# Mutations in a Minibinder against an Actinomycetota Phosphoesterase

The target is a phosphoesterase from Actinomycetota; the sequence shown may be one domain of it.

Target sequence: MIAVIADTHMPKGKRRLPEECVERICEAEALIHAGDFSAASVLAELRELCSVVLAVHGNVDDAELRRQLPEELEVEIGGHTVALLHDTGPAKGRLARMRTRFPDADALVFGHSHLPLHEEADGFQIFNPGSPTERRRAPRPSMGLLHPTATGLRFEHVWLG

Starting binder sequence: MSGVERLERLGVYLLPVPTEDGEFQFAVRILEYDGREVVVVAYTPADFEFLPENRYEINGYVVRLLESERRSPSRVVVVFEILGRAR

A model of the two together, with the target as the first chain:
Amino acid sequence: MIAVIADTHMPKGKRRLPEECVERICEAEALIHAGDFSAASVLAELRELCSVVLAVHGNVDDAELRRQLPEELEVEIGGHTVALLHDTGPAKGRLARMRTRFPDADALVFGHSHLPLHEEADGFQIFNPGSPTERRRAPRPSMGLLHPTATGLRFEHVWLG
Amino acid sequence: MSGVERLERLGVYLLPVPTEDGEFQFAVRILEYDGREVVVVAYTPADFEFLPENRYEINGYVVRLLESERRSPSRVVVVFEILGRAR
């Protein structure tokens, strides 16, 4: 199981990861963070919870994070290709636009909107875990789980709070 | 389970890069290898540059940078010579 988070926006505002979020990260084989941490100290703390952290920077991340993290990446996970990108642009046409941008990927994990989302067409998935620390327009704070299998990538949301 | 064991089981490759600001870790995809050289795509911040002839470690092997070519703000194609196991 792989933990999937984005838009943590810590440590400002005294935001902290919910206890269940921390537990899921500690149990995970790897952690994906799709950007907006927002301080480099948060990345360091997450690496203490999970030794494999795959991450990209977002638009509010500090200069230290921008010096450490790419804007996008693609990795193989269990024989499948997962892309990470924080800001996918407008919601209209996003699935098709992202398939064109990442033609070798089986899935894209993104953030920015703080809105949990999971869409799929023709073997390509896009997944936004939402934010574990902020609800904004979402019904509840959230995170994701990724379960790679021999035949595909299975995503799910975990509702927090 | 150690970080190395998790990487091997997941099929994910990370490239640790020591810097004055600490150790950075870049995701890499292996494009090809022949036992002496490995070609990878490394996903890096836009302003990062690999140093010519510098040595790195991938998956327990010591490697030396032969060539690098930035393909995008996030992608660098790198040719490494495999020198041996790190131990």

The structures and binding effects reported here were all computed by a model; they are presumably reasonable guesses, and none was measured.

## Trial 1: R29Y + Y43V

The first trial combined R29Y and Y43V in the starting design, which served as the parent. The pair is expected to hurt binding badly, so the parent stayed unchanged. In the parent, binder R29 on strand 2 formed a salt bridge with target E74, and binder Y43 on strand 3 lay against target P70, L73 and E74. The variant could not be placed reliably on the target, so its new contacts are unknown. Tyrosine has no positive charge to pair with E74, and valine is much smaller than tyrosine, so both changes probably weakened the hold on this strand. Their shares cannot be separated.

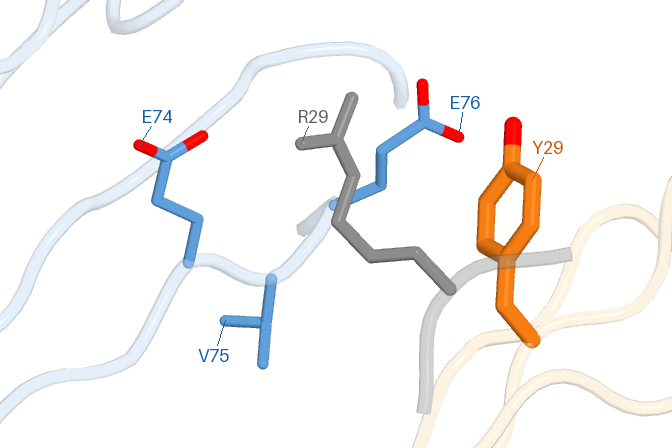
Close-up of R29Y laid onto the earlier design's pose, with the old side chain in gray, the new one in orange and target residues E74, V75 and E76 in blue. These views use one predicted model apiece and draw its polar contacts as dashes; the text follows the consensus of the predictions, so the two can differ.

## Trial 2: G11A + P45R

Trial 2 joined G11A to P45R. Binding is expected to suffer severely, and the parent was kept. Binder G11, in the loop after helix 1, had only grazed target E76. Binder P45, in another loop, had rested on target R67, Q68 and L69. Again the model gave no trustworthy placement for the variant. One likely problem is charge: R45 would bring a positive side chain close to the target's own R67. G11A may also have contributed.

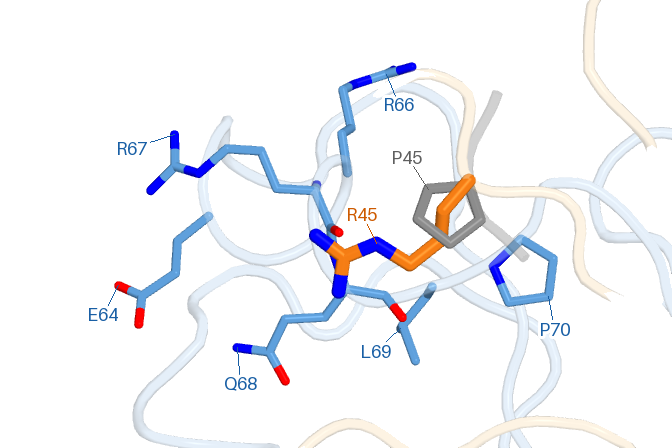
Close-up of P45R laid onto the earlier design's pose, with target residues E64, R66, R67, Q68, L69 and P70.

## Trial 3: P45T + S74I

In trial 3, P45T was paired with S74I. This combination, too, is expected to hurt badly, and it was not carried forward. Binder P45 had the same contacts as before, while the side chain of binder S74, in a loop, hydrogen-bonded to the backbone of target E71 and E72. No dependable arrangement was predicted for the variant. Isoleucine's nonpolar side chain cannot form the hydrogen bonds that serine made, which may account for part of the loss, but the effect of P45T cannot be told apart from it.

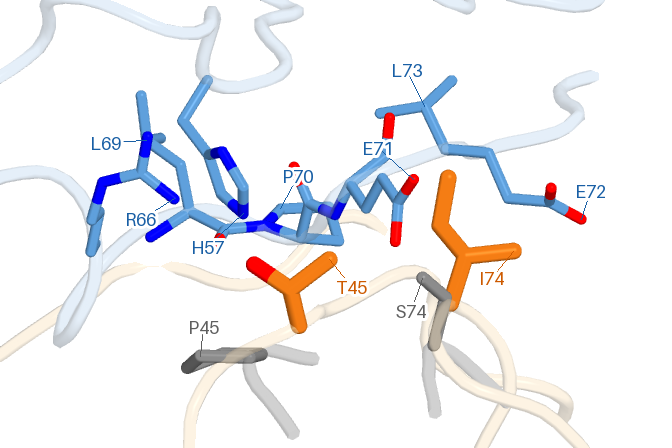
Close-up of P45T and S74I laid onto the earlier design's pose, with target residues H57, R66, L69, P70, E71, E72 and L73.

## Trial 4: L7I + F24L

Trial 4 tested L7I with F24L. The two together are expected to make little difference, and the parent stood. Binder L7 on helix 1 had packed against target V52; I7 only brushed it. Binder F24 on strand 2 had covered target R67 and Q68, whereas L24 kept only Q68. A salt bridge between binder D21 and target R67 also disappeared. Both new side chains are still hydrophobic, which may be why these losses cost so little in the prediction.

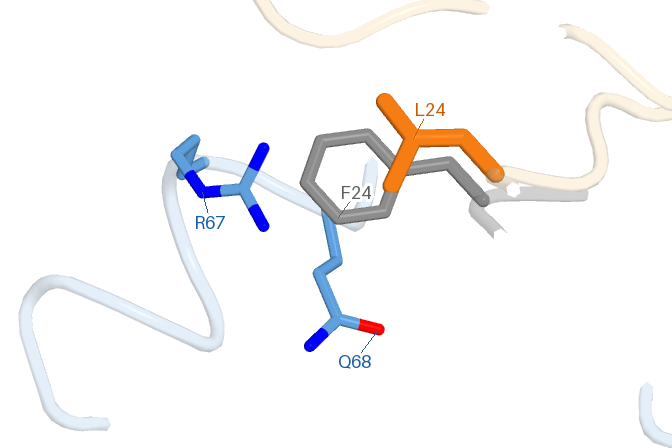
Close-up of F24L, with target residues R67 and Q68.

## Trial 5: R6Y + A27H

R6Y and A27H were introduced together in trial 5. The double mutation is expected to hurt, so neither change was kept. Binder R6 on helix 1 had hydrogen-bonded to target S51 and packed on V52; Y6 moved to target E29 and A30 instead. On strand 2, binder H27 gained contact with target L54 and L73, where A27 had hardly reached L73. Binder L10 lost its packing on E29. The bulkier side chains may have disturbed the fit of helix 1, though the trial does not show which one was responsible.

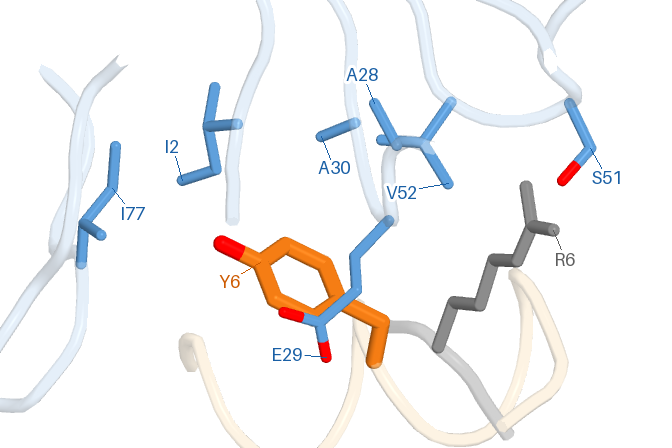
Close-up of R6Y, with target residues I2, A28, E29, A30, S51, V52 and I77.

## Trial 6: F26N

Trial 6 made a single mutation, F26N. It is expected to hurt binding badly, and the parent was retained. Binder F26 on strand 2 had made only slight contact with target Q68, so lost target contact is a poor explanation. The variant had no reliable predicted placement. The large aromatic side chain more likely supports the binder's own fold, a role that small, polar asparagine would fill poorly.

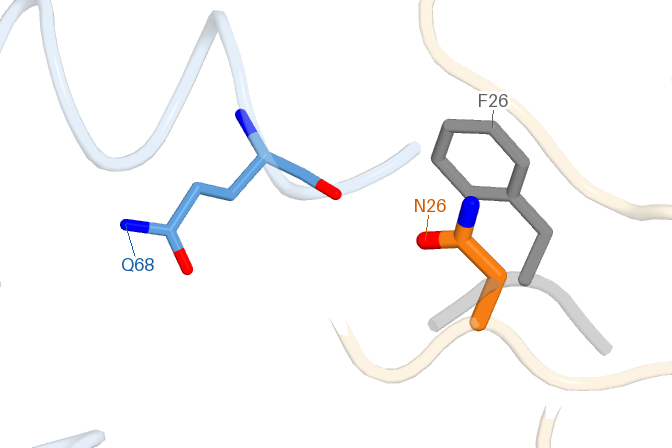
Close-up of F26N, with target residue Q68.

## Trial 7: T44A + P73S

T44A and P73S, both in loops, were combined in trial 7. The pair is expected to help, and both mutations passed into the new parent. Locally, little changed: binder A44 touched target P70 as lightly as T44 had, and binder S73 gained a faint contact with target E71. Farther away, the side chain of binder R6 picked up a hydrogen bond to the backbone of target E29. These small differences do not clearly explain the gain, nor do they show which mutation produced it.

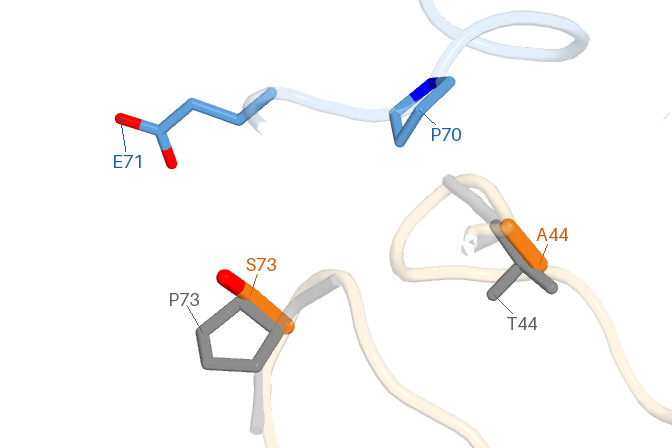
Close-up of T44A and P73S, with target residues P70 and E71.

## Trial 8: G3R + R6I

Trial 8 placed G3R and R6I on helix 1. Together they are expected to help, and the parent now carried them as well. Binder G3 had made no lasting contact with the target, whereas R3 packed on target S51 and V52. Binder R6 gave up its hydrogen bonds to S51 and to the backbone of A28 and E29, but I6 still packed on E29 and V52. Hydrophobic isoleucine probably suits V52 well. Binder A27 also settled against target L73 and V75, and the backbone of binder E23 hydrogen-bonded to target R47. The trial does not divide the credit between the two mutations.

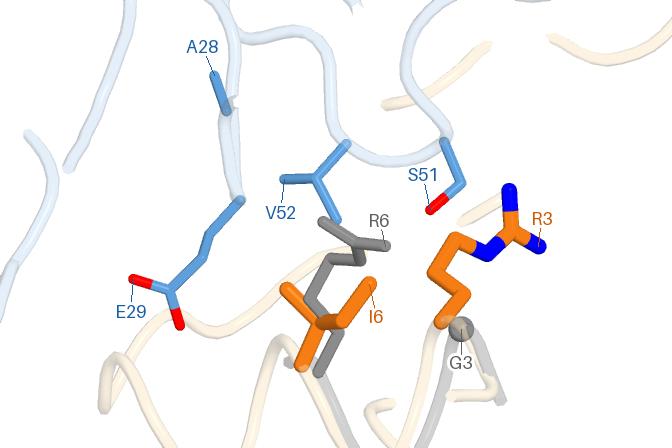
Close-up of R6I and G3R, with target residues A28, E29, S51 and V52.

## Trial 9: Q25Y + I82V

Q25Y was tested with I82V in trial 9. The combination is expected to hurt, and the parent was left as it was. Binder Y25 on strand 2 still packed on target R47, as Q25 had, and its side chain added a hydrogen bond to the backbone of target V53. Position 82, on strand 6, had no stable target contact before or after. Elsewhere, binder D21 came near target E64. Those two negative charges should repel, a possible part of the cost.

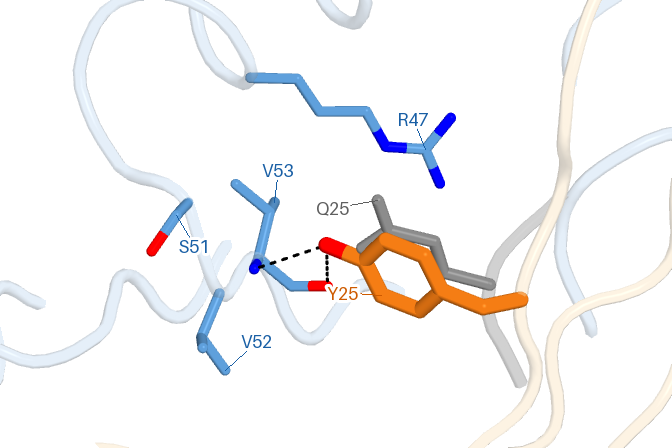
Close-up of Q25Y, with target residues R47, S51, V52 and V53.

## Trial 10: R29N + D47G

Trial 10 combined R29N with D47G. Binding is expected to stay about the same, and the parent was not replaced. Binder R29 had formed salt bridges with target E74 and E76. N29 lost them, but its side chain hydrogen-bonded to the backbone of E74. Binder D47, in a loop, had just reached target R67, and G47 did not. Asparagine is uncharged but still polar, so its new hydrogen bond may have offset much of the lost charge pairing.

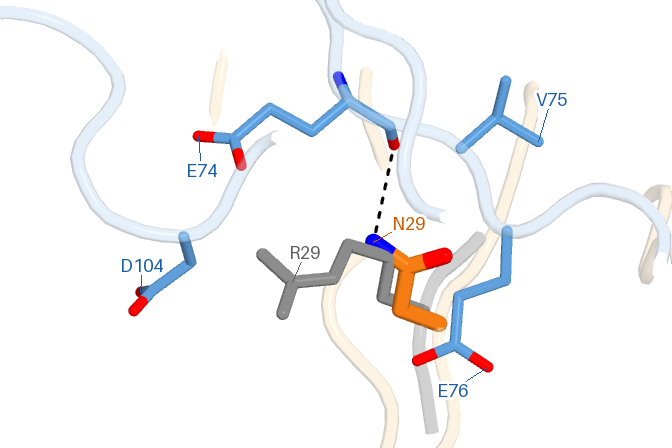
Close-up of R29N, with target residues E74, V75, E76 and D104.

## Trial 11: Q25Y + A27P

In trial 11, Q25Y was joined by A27P, also on strand 2. The pair is expected to hurt, and the parent remained in place. Binder Y25 kept its packing on target R47, but P27 held only target L73 where A27 had covered both L73 and V75. Proline fits poorly within a strand, which may have added to the harm. Because Q25Y was also present, A27P cannot be judged alone.

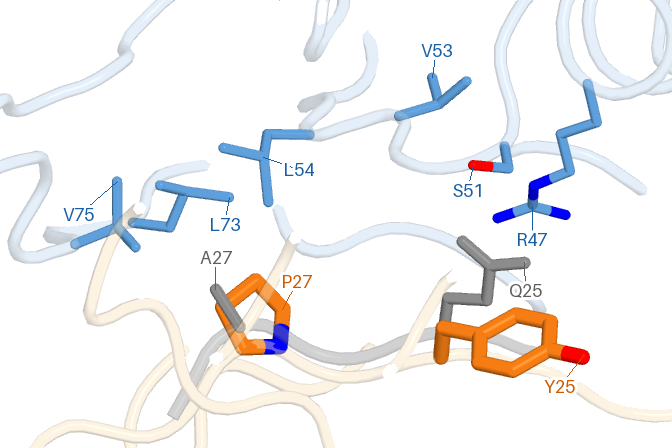
Close-up of A27P and Q25Y, with target residues R47, S51, V53, L54, L73 and V75.

## Trial 12: V78A

V78A, on strand 6, was the only mutation in trial 12. It is expected to hurt, so V78 was kept. Neither valine nor alanine made a steady contact with the target. Even so, contacts shifted at a distance: binder A27 lost target L73, and binder R3 exchanged its packing on V52 for a side-chain hydrogen bond to the backbone of S51. Alanine is smaller than valine and may have loosened the binder's own packing.

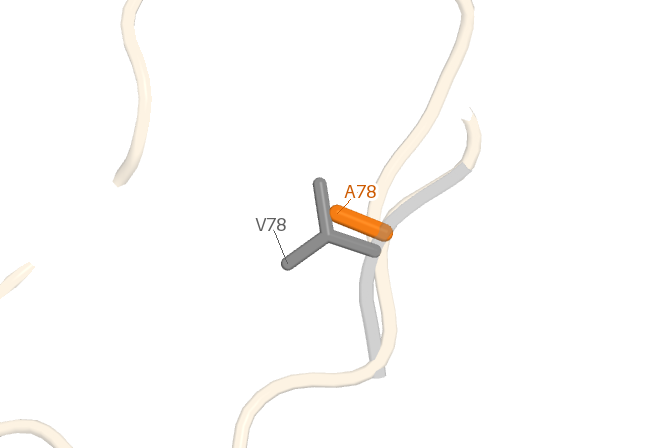
Close-up of V78A, with no target residue close enough to be drawn.

## Trial 13: Q25Y

Trial 13 tested Q25Y by itself. The single mutation is expected to hurt, and glutamine stayed in the parent. Binder Y25 packed on target R47 just as Q25 had, while the nearby backbone hydrogen bond from binder E23 to R47 was lost. Tyrosine is considerably larger than glutamine, so it may fit less comfortably here even though its direct contact looks unchanged.

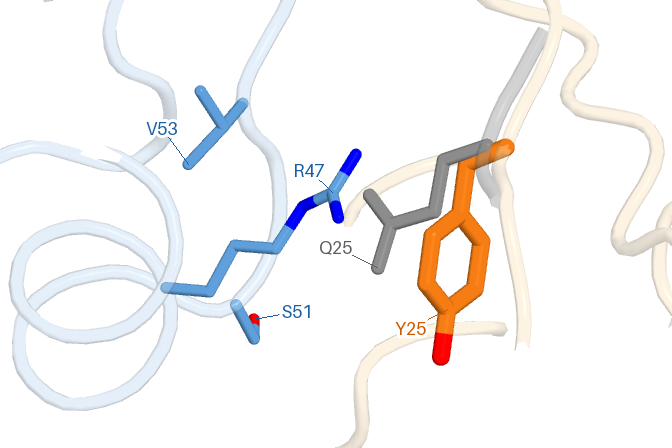
Close-up of Q25Y, with target residues R47, S51 and V53.

## Trial 14: L14Q + Q25Y

L14Q accompanied Q25Y in trial 14. Together they are expected to hurt badly, and neither was adopted. Several contacts were actually gained. Binder Q14 on strand 1 packed on target L54 and L73 and hydrogen-bonded through its side chain to the backbone of A55, while binder Y25 reached target L43, R47 and L69. The predicted harm was greater than for Q25Y alone, which points to an added cost from L14Q. Polar glutamine is probably a poor match for L54 and L73.

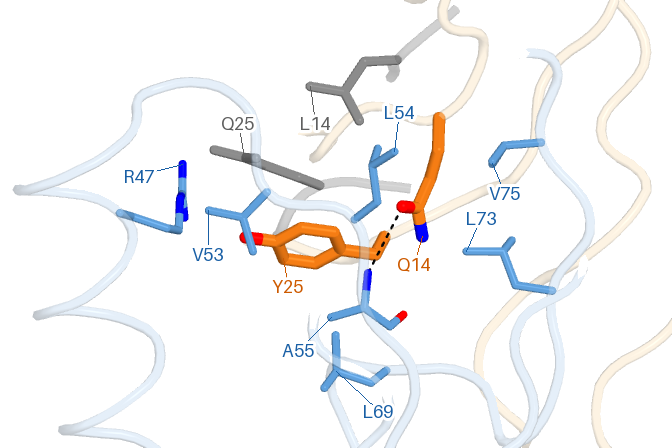
Close-up of Q25Y and L14Q, with target residues R47, V53, L54, A55, L69, L73 and V75.

## Trial 15: P16T

Trial 15 made one mutation, P16T, on strand 1. It is expected to help, and T16 entered the parent. Neither proline nor threonine held a steady contact with the target, and the backbone hydrogen bond from binder E23 to target R47 was lost. The interface therefore does not explain the gain. Threonine generally suits a strand better than proline, so the benefit may come from the binder's own structure.

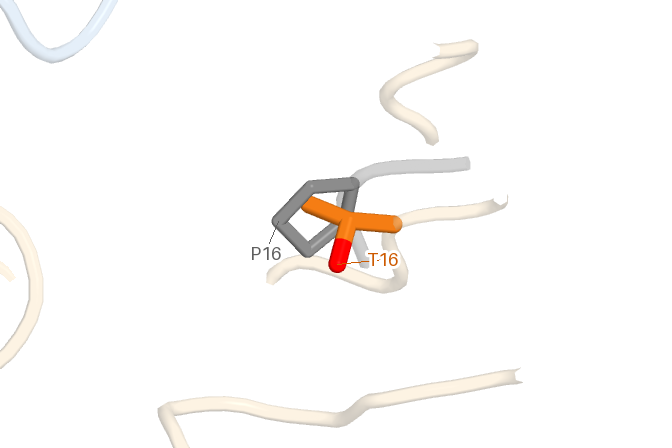
Close-up of P16T, with no target residue close enough to be drawn.

## Trial 16: L10R + Y43A

L10R and Y43A were combined in trial 16. The pair is expected to hurt badly, and the parent was kept. Binder L10 on helix 1 had packed on target E29 and shared a backbone-to-backbone hydrogen bond with G78; binder Y43 had packed on target L73 and E74. The variant had no dependable placement. Alanine lacks tyrosine's broad aromatic surface, a plausible source of lost packing, but L10R may have done as much harm or more.

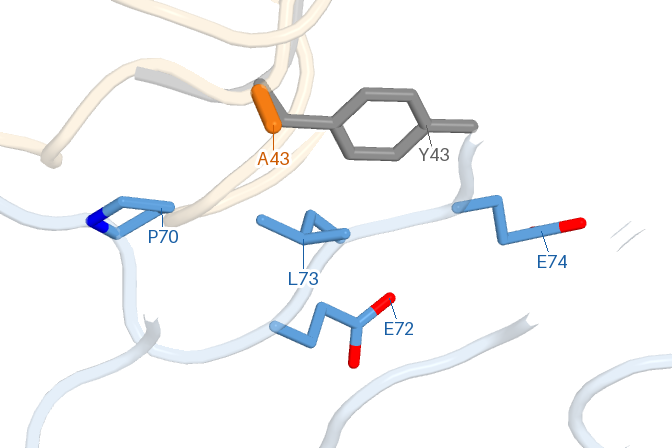
Close-up of Y43A laid onto the earlier design's pose, with target residues P70, E72, L73 and E74.

## Trial 17: R9Y + D47R

Trial 17 paired R9Y with D47R. These mutations are expected to leave binding roughly unchanged, and the parent stood. Binder R9 on helix 1 had formed a salt bridge with target E29; Y9 packed on the same residue instead. Binder D47 had barely met target R67, and R47 made no lasting contact. The tyrosine's packing may have compensated for the lost charge pairing.

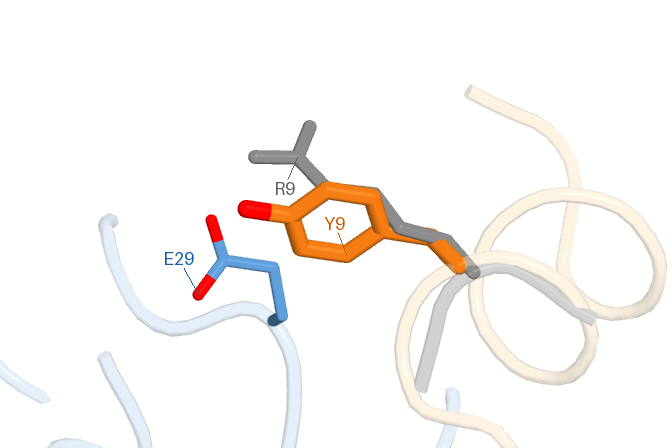
Close-up of R9Y, with target residue E29.

## Trial 18: L10E

L10E was tested alone in trial 18. It is expected to hurt binding badly, and L10 was retained. Binder E10 lost the packing on target E29 and the backbone hydrogen bond with G78, leaving only a slight touch on G78. Binder I6 also lost E29 and V52, and R3 lost S51. Binder V12 gained target V52, L54 and V75, but this did not make up for the damage. A charged side chain probably cannot replace leucine's hydrophobic packing here.

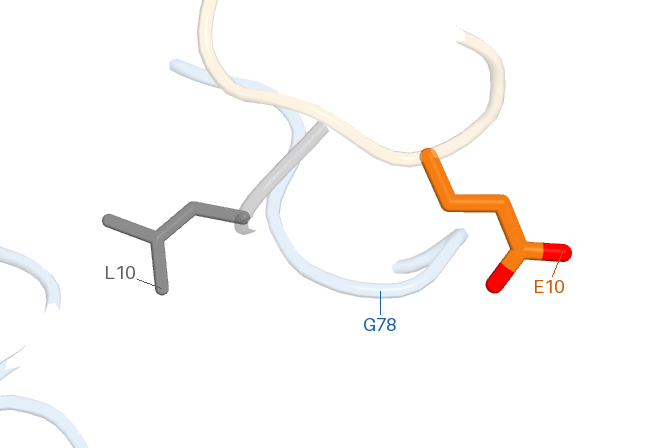
Close-up of L10E, with the old binder laid onto the new pose and target residue G78 drawn.

## Final design

The best design was the parent left after trial 18. It carries G3R, R6I, P16T, T44A and P73S, and is expected to bind far better than the starting design.

Final binder sequence: MSRVEILERLGVYLLTVPTEDGEFQFAVRILEYDGREVVVVAYAPADFEFLPENRYEINGYVVRLLESERRSSSRVVVVFEILGRAR

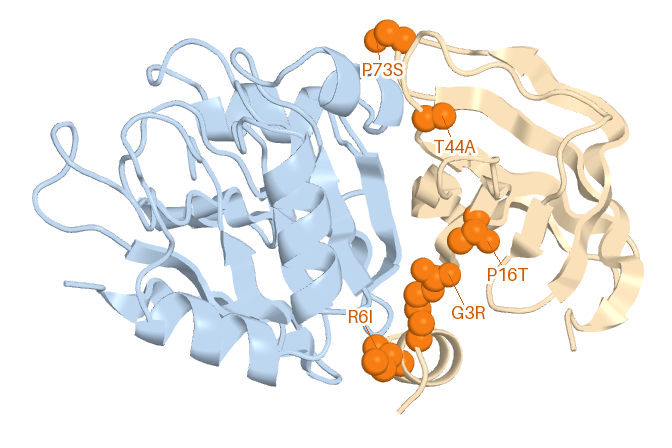
The whole final complex, with the target in pale blue, the binder in pale orange and the side chains that differ from the start as orange spheres.

## What this target wants from a binder

The predictions favor a helix 1 that sets hydrophobic side chains against target E29 and V52. L10 is the clearest case: glutamate alone was predicted to be very harmful, and arginine fared no better in a pair. Isoleucine at position 6 is favored alongside R3, though their effects were not separated. Position 9 appears tolerant, since arginine and tyrosine both found a way to use E29.

Against the target strand containing L73, E74, V75 and E76, the predictions favor a small residue at 27 and a large aromatic one at 43, although every test of either position included a second mutation. At 29, a polar side chain that can engage E74 seems sufficient; arginine and asparagine came out about equal, while tyrosine failed in a pair.

Around target R67, Q68 and L69, a hydrophobic side chain at 24 and proline at 45 are the safer choices. Both replacements of P45 did badly, but always with a partner mutation. S74 is worth keeping for its hydrogen bonds to the backbone of E71 and E72, with the same caution. Near target R47, glutamine at 25 is preferred, as tyrosine was predicted to hurt even alone.

Residues with little or no target contact matter too. The predictions favor keeping F26 and V78 and placing threonine at 16. What to avoid is a charged side chain at position 10, a polar one at 14 and any assumption that more contacts mean stronger binding: trial 14 gained several and was still predicted to be much worse.